An antibody Fv against a DUF6894 domain

An arginine stands between an aspartate and a glutamate in a loop of the target, a DUF6894 domain-containing protein from Alphaproteobacteria. Beside this charged patch, a helix and neighboring strands present hydrophobic side chains. No antibody described here was made or assayed, and all structures and binding effects are predictions.

Target: MPHYHFNVHDGASTLDREGMFLADISAARRQAMLLAGALLEADTDKQRDGRPWLMEVTNQAGEALFRLDFKLTTNAFGPSAL

Starting antibody: VH: QVQLTESGPGLVAPSQSLSITCTVSGFSLSRYRVHWVRQPPGKGLEWLVVIWAFGFTMYNSALKSRLSISKDNSKSQVFLKMNSLQTDDTAMYYCARSGDDYYWGQGTTLTVSS VL: DIELTQSPATLSVTPGDSVSLSCRASQSISELLHWYQQKSHESPRLLIKYATELVSGIPSRFSGSGSGTDFTLSINSVETEDFGMYFCQQQRNYPYTFGGGTKLEIK

Co-folded model of the target and the binder:
């Protein structure tokens, strides 16, 4: 069963040394979305000033497989009357 | 050398709250996950919660409403809090590091009694 | 939650006997099963990881086998120091669950 590591960068890098065994890359993408959602929900300051947040998912050899990038834009919508 | 040491209040009255500290050495909390596991006297092991290096937490669903885990990486400490204690929360409480190898603390006893 | 059922609950043997302890999972956990020994008043000690990998420093009389749902811990020629509790644990899914244990005791 493939082994995936979920590394986080939010100004500092935190490496996921233990990882998770998951069936395939589709399972790894789903897991990455769940982890990112939980982390971003729990920490309201991470994206406050437009600071990039990302999760890089690697295999056991350390090869990057995919990345989630997240950025909250605090001035998102103007008046809709126009 | 990897070491984990639990410290807690020992004896607590029912309905009160528990706070236990796991102090770690020989590894960084920014690189490894830490778990809490308890064992009632004469009984089996019950996994309670994990905290990941980057702060993700997952709780045993049966206890989630009463548990809280946090950590301070700079102090090398992991904190377990449990509310609404009952006598059946009496157990040995262990912290453990997972990863390439597994390390357990020696445990700290909690007795919930009036 | 993934349930682990250990059998027998108690196993009474004489030193020198060879024994097998069973752990059955309620659903497939692949090889993501660990075996622990726990002696009275001690913390658990990891013996076998990932069903078959002997942990460094553990005597070679211990071995693990199985995959999927059925797992076995074998002790070849039990020694007096081996008496105590044995737990299996799955780490396929949270919550990480333990079996109820097998007590290995002197006959």

Residues are numbered sequentially along each chain, and those not marked heavy-chain or light-chain belong to the target. Each design was compared with the reference, the best design up to that point, initially the starting antibody.

The first design changed heavy-chain Ser30 to Trp and Phe54 to Leu. The serine, in CDR-H1, grazed Thr14 and Leu15, while the phenylalanine, in CDR-H2, lay against Phe6, Val8, Thr14 and Leu39. Predicted binding was greatly reduced. No reliable complex emerged, so added bulk at one position and a lost ring at the other remained equally plausible causes.

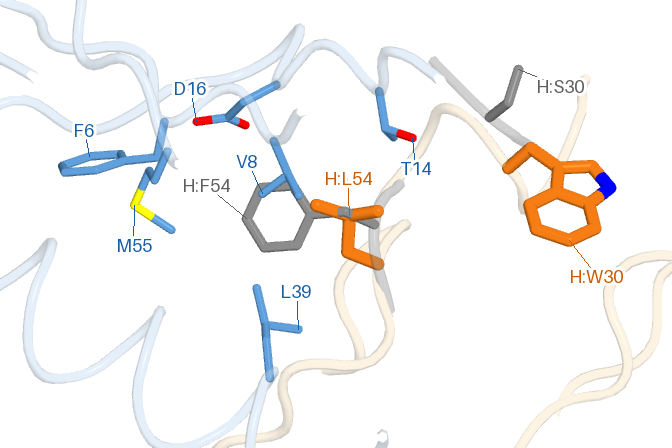
Heavy-chain Ser30 to Trp and Phe54 to Leu near Phe6, Val8, Thr14 and Leu39, with old side chains gray, new ones orange and target residues blue. In every panel, a dashed line is a polar contact in that particular model; some don't hold up in repeat predictions, and the text doesn't count them.

Heavy-chain Arg33 to Tyr was paired with heavy-chain Gly55 to Tyr. The arginine formed salt bridges with Asp16 and Glu18 and a hydrogen bond to the Gly19 backbone; the glycine brushed Leu39. The calculation strongly disfavored the pair and could not place the antibody with certainty. Tyrosine cannot replace those salt bridges, though crowding at the former glycine may also have mattered.

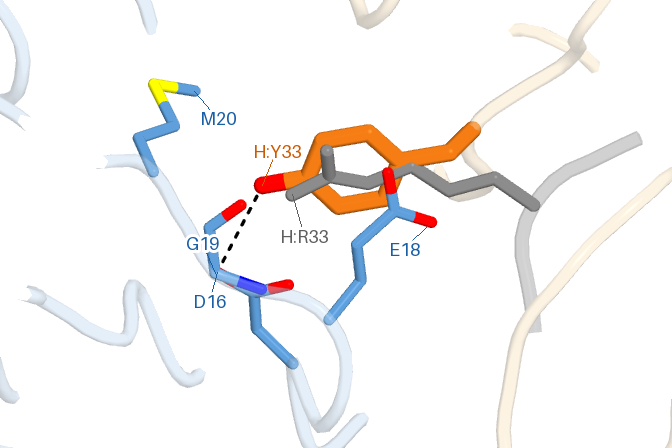
Heavy-chain Arg33 to Tyr with Asp16, Glu18, Gly19 and Met20.

Heavy-chain Phe54 to Trp enlarged the ring lying among Phe6, Val8, Thr14 and Leu39. The modelled interaction got weaker. Tryptophan kept the other contacts but lost Phe6, suggesting that it fitted this hydrophobic patch less well.

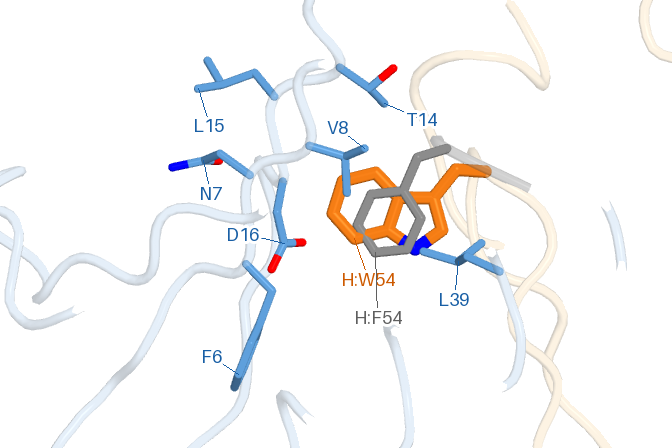
Heavy-chain Phe54 to Trp with Phe6, Val8, Thr14 and Leu39.

Heavy-chain Tyr32 to Ala removed a side chain that leaned on Arg17 and hydrogen-bonded to it. Predicted binding was essentially unchanged, and the tyrosine was kept. Alanine made no lasting contact, but light-chain Gln91 gained a hydrogen bond to Glu18, which may have offset the loss.

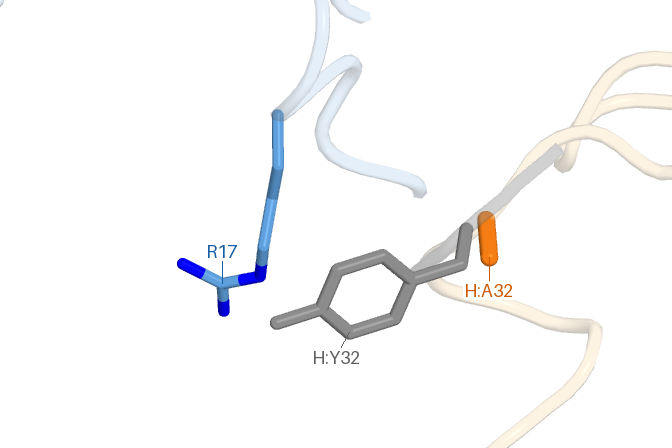
Heavy-chain Tyr32 to Ala beside Arg17.

Heavy-chain Trp52 to Phe shrank a CDR-H2 ring touching Phe6, Met20 and Leu35. This design was predicted to bind much more weakly. Its position on the target was uncertain, but the broad indole was probably needed to span strand, loop and helix together.

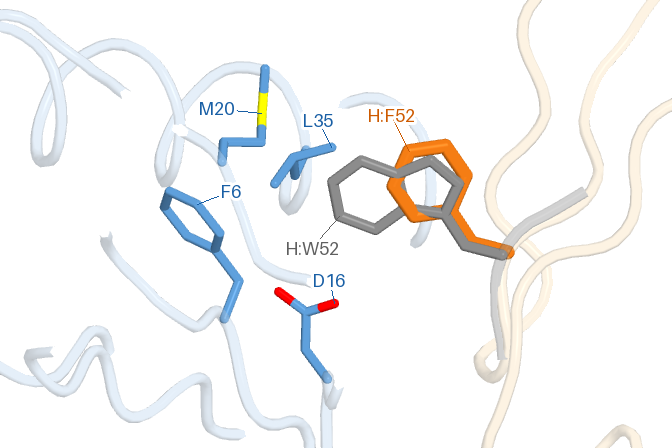
Heavy-chain Trp52 to Phe, overlaid on the earlier pose, with Phe6, Asp16, Met20 and Leu35.

Heavy-chain Arg33 to Ala came with light-chain Arg92 to Tyr. The former arginine held Asp16, Glu18 and Gly19, and the latter, in CDR-L3, rested on Met1. Predicted affinity fell steeply, leaving no dependable model of the complex. Loss of the salt bridges was the likelier cause, although the changes were not separated.

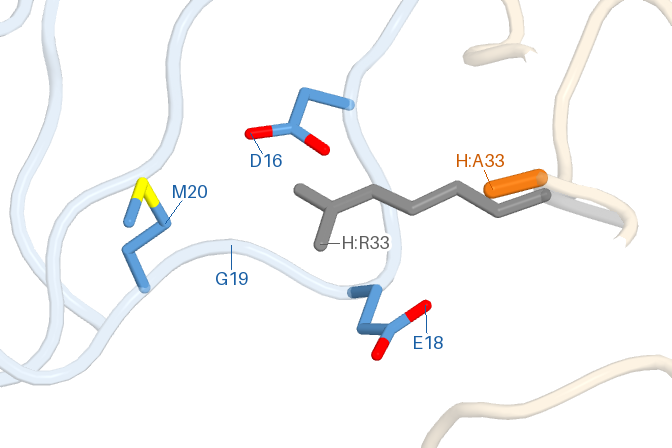
Heavy-chain Arg33 to Ala, overlaid on the earlier pose, with Asp16, Glu18, Gly19 and Met20.

Heavy-chain Arg31 to Leu replaced a CDR-H1 residue that lay against Arg17, bringing like charges together. Predicted affinity rose, and this design became the reference. Leucine kept the contact with Arg17, and heavy-chain Phe54 now reached Leu35. Relief of charge repulsion was the probable reason.

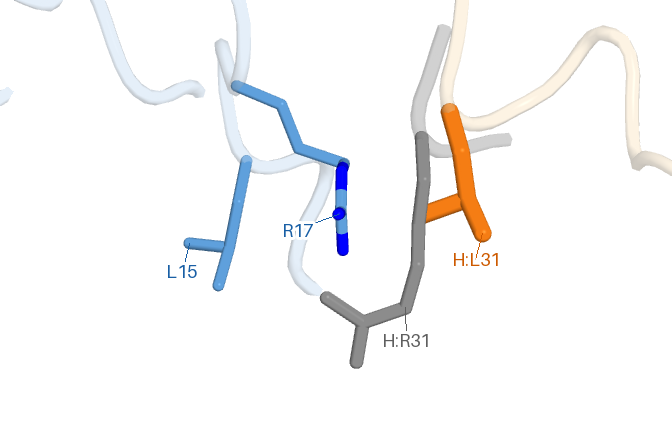
Heavy-chain Arg31 to Leu with Leu15 and Arg17.

Heavy-chain Ser98 to Val altered a CDR-H3 residue that hydrogen-bonded to Glu18. The change was disfavored by the calculation. Valine only skimmed Glu18 and, lacking a hydroxyl, presumably left the carboxylate short of a partner.

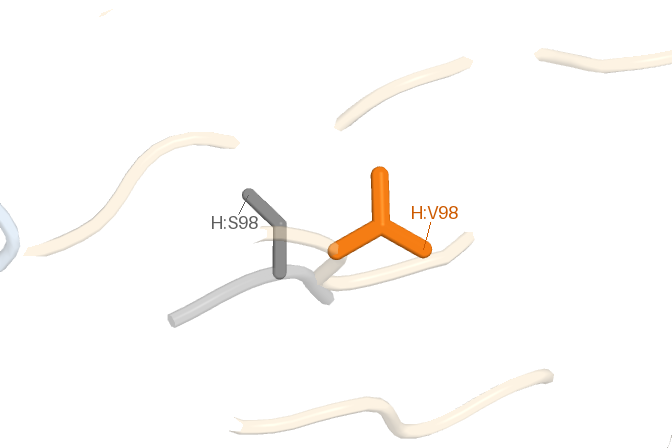
Heavy-chain Ser98 to Val, with the old binder overlaid on the new pose and no target residue near enough to draw.

Heavy-chain Gly99 to Arg put a long, positive side chain where glycine had lightly touched Glu18. The modelled interaction got much weaker, and no trustworthy arrangement was found. Despite the nearby acid, arginine may have lacked room, approached Arg17 too closely or distorted CDR-H3.

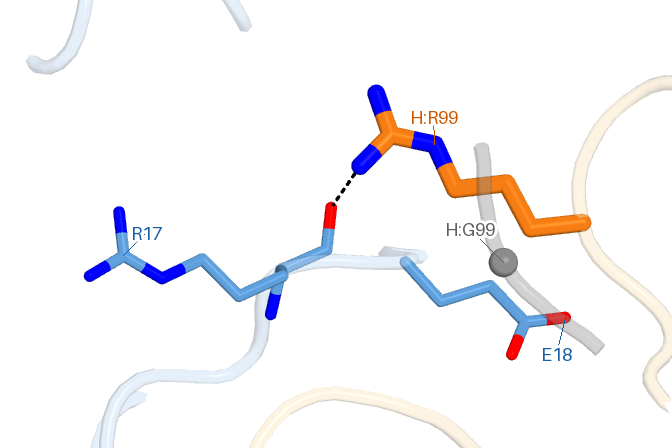
Heavy-chain Gly99 to Arg with Arg17 and Glu18.

Light-chain Arg92 to Val shortened a side chain resting on Met1. Predicted binding stayed about level, so the arginine was retained. Valine had no consistent contact with the target, implying that the original one contributed little.

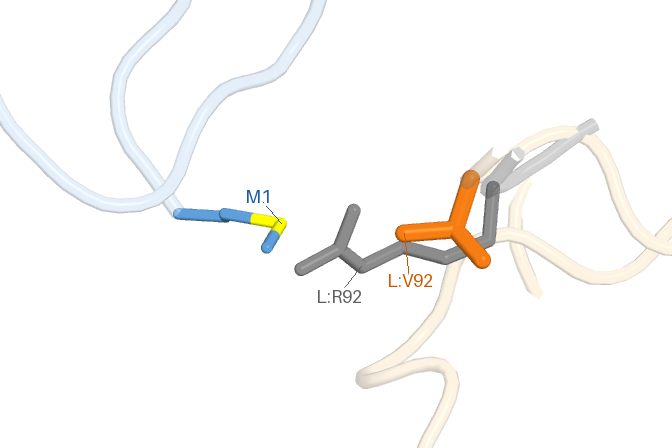
Light-chain Arg92 to Val beside Met1.

Heavy-chain Leu31 to Asp was combined with light-chain Ser30 to Ala. The leucine lay against Arg17, and the serine, in CDR-L1, just reached Met1. This design was predicted to bind much more tightly and became the reference. Aspartate stayed against Arg17, while alanine settled onto Met1. Charge complementarity was a reasonable explanation, and a later model showed an aspartate salt bridge to Arg17, but neither change was tried alone.

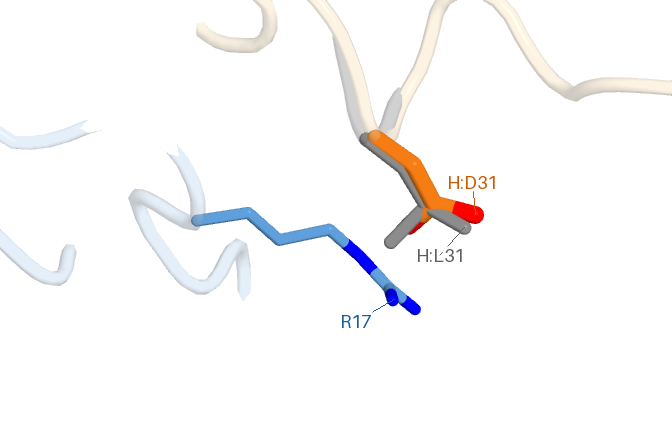
Heavy-chain Leu31 to Asp beside Arg17.

Heavy-chain Ser30 to Asn and light-chain Tyr96 to Trp altered residues in marginal contact with Thr14 and Met20, respectively. Predicted binding was reduced. Asparagine brushed Ser13, Thr14 and Leu15, tryptophan found no stable partner, and heavy-chain Phe54 lost Leu35. The larger side chains may have nudged the antibody out of position.

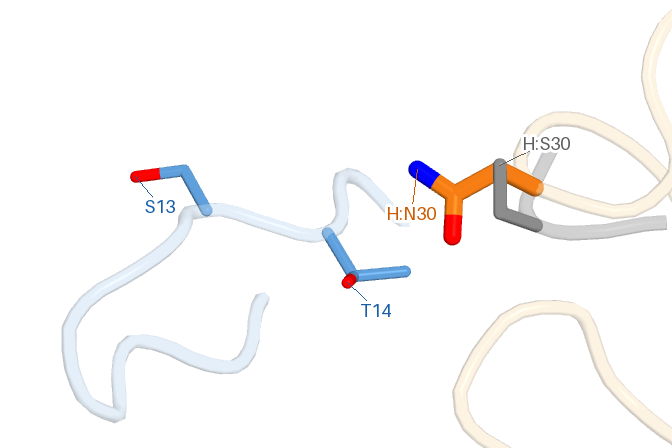
Heavy-chain Ser30 to Asn with Ser13 and Thr14.

Heavy-chain Phe56 to Gly removed a CDR-H2 ring that covered Leu35 and Ala38 on the helix. The calculation favored this design, making it the reference. Glycine only grazed Leu35 and Leu39, but its heavy-chain neighbors gained contacts: Trp52 with Asp16, Phe54 with Met55, and Met58 with Leu34. Removing the ring apparently let the loop sit closer.

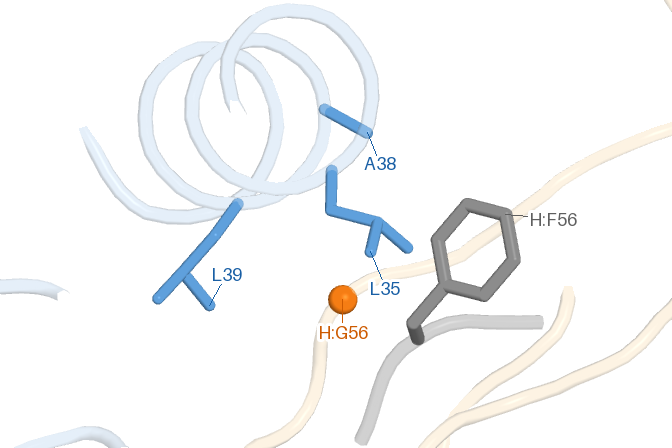
Heavy-chain Phe56 to Gly with Leu35, Ala38 and Leu39.

Heavy-chain Gly56 to Glu introduced an acid where glycine had skirted Leu35 and Leu39. Predicted affinity fell sharply, and the complex could not be modelled reliably. Since the larger phenylalanine had been tolerated, charge against a hydrophobic helix seemed a better explanation than size alone.

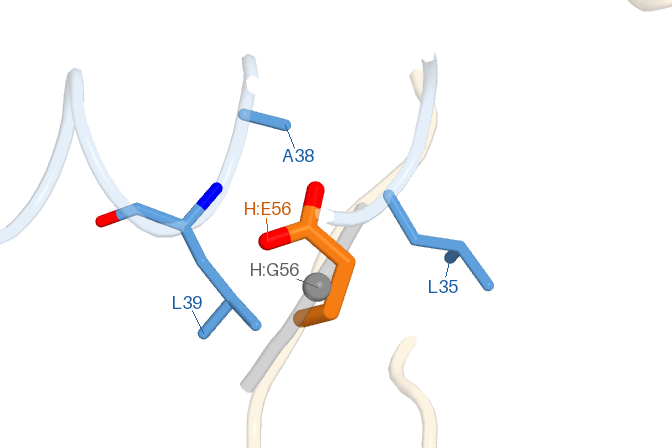
Heavy-chain Gly56 to Glu with Leu35, Ala38 and Leu39.

Heavy-chain Asp31 to Arg accompanied heavy-chain Arg33 to Ser. The aspartate formed a salt bridge with Arg17, and the arginine engaged Asp16, Glu18 and Gly19. The modelled interaction got far weaker, with no well-defined placement. Together, the changes probably restored the repulsion at Arg17 and left the flanking acids without their salt bridges.

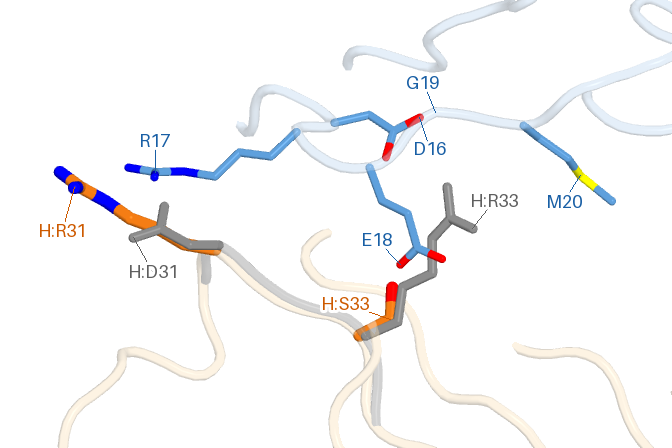
Heavy-chain Asp31 to Arg and Arg33 to Ser, overlaid on the earlier pose, with Asp16, Arg17, Glu18 and Gly19.

Heavy-chain Tyr102 to Lys was joined by light-chain Leu32 to Tyr. The original tyrosine, in CDR-H3, brushed Glu18, and the leucine, in CDR-L1, lay against Met1 and Phe21. Predicted binding was much reduced. Lysine made no persistent contact, the new tyrosine kept only Phe21, and heavy-chain Met58 lost Leu34. The fit seemed to have loosened, though either change could have been responsible.

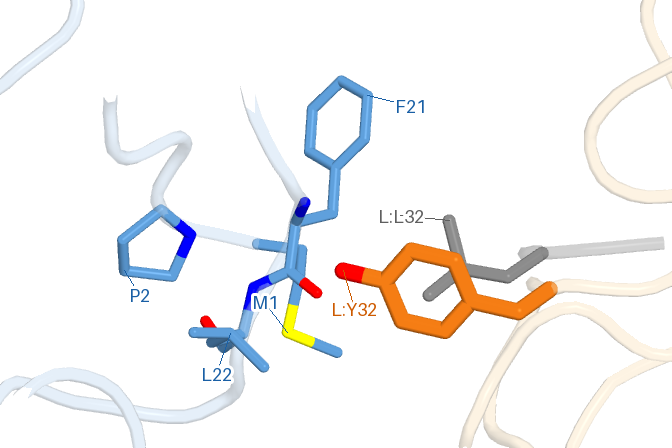
Light-chain Leu32 to Tyr with Met1, Pro2, Phe21 and Leu22.

The best design carried heavy-chain Arg31 to Asp, heavy-chain Phe56 to Gly and light-chain Ser30 to Ala. It was predicted to bind far more tightly than the starting antibody, through a confidently modelled interface.

Final antibody: VH: QVQLTESGPGLVAPSQSLSITCTVSGFSLSDYRVHWVRQPPGKGLEWLVVIWAFGGTMYNSALKSRLSISKDNSKSQVFLKMNSLQTDDTAMYYCARSGDDYYWGQGTTLTVSS VL: DIELTQSPATLSVTPGDSVSLSCRASQSIAELLHWYQQKSHESPRLLIKYATELVSGIPSRFSGSGSGTDFTLSINSVETEDFGMYFCQQQRNYPYTFGGGTKLEIK

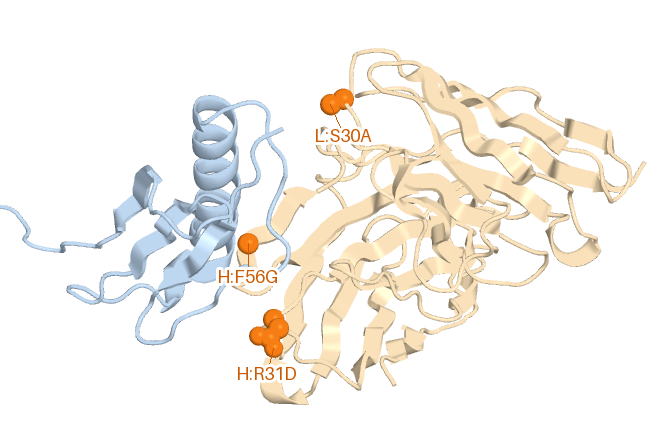
The final complex, with the target pale blue, the antibody pale orange and the changed side chains as orange spheres.

At the target's charged loop, the predictions favored matching each charge: heavy-chain Asp31 opposite Arg17, heavy-chain Arg33 across Asp16 and Glu18, and the hydroxyl of heavy-chain Ser98 at Glu18. On the hydrophobic face, they favored heavy-chain Trp52 against Phe6, Met20 and Leu35, and heavy-chain Phe54 against Val8, Leu35, Leu39 and Met55. Glycine at heavy-chain position 56 appeared to bring the helix within reach of heavy-chain Met58. Light-chain Leu32, Tyr50 and Tyr94 supplied nonpolar cover for Met1, Phe21 and Met20, while heavy-chain Tyr32 and light-chain Arg92 were replaceable.

The predictions argued against positive charge facing Arg17, an acid beside the helix leucines, arginine in place of heavy-chain Gly99, and resizing the rings at heavy-chain positions 52 and 54. Every design lacking heavy-chain Arg33 was also strongly disfavored, though each carried a second change.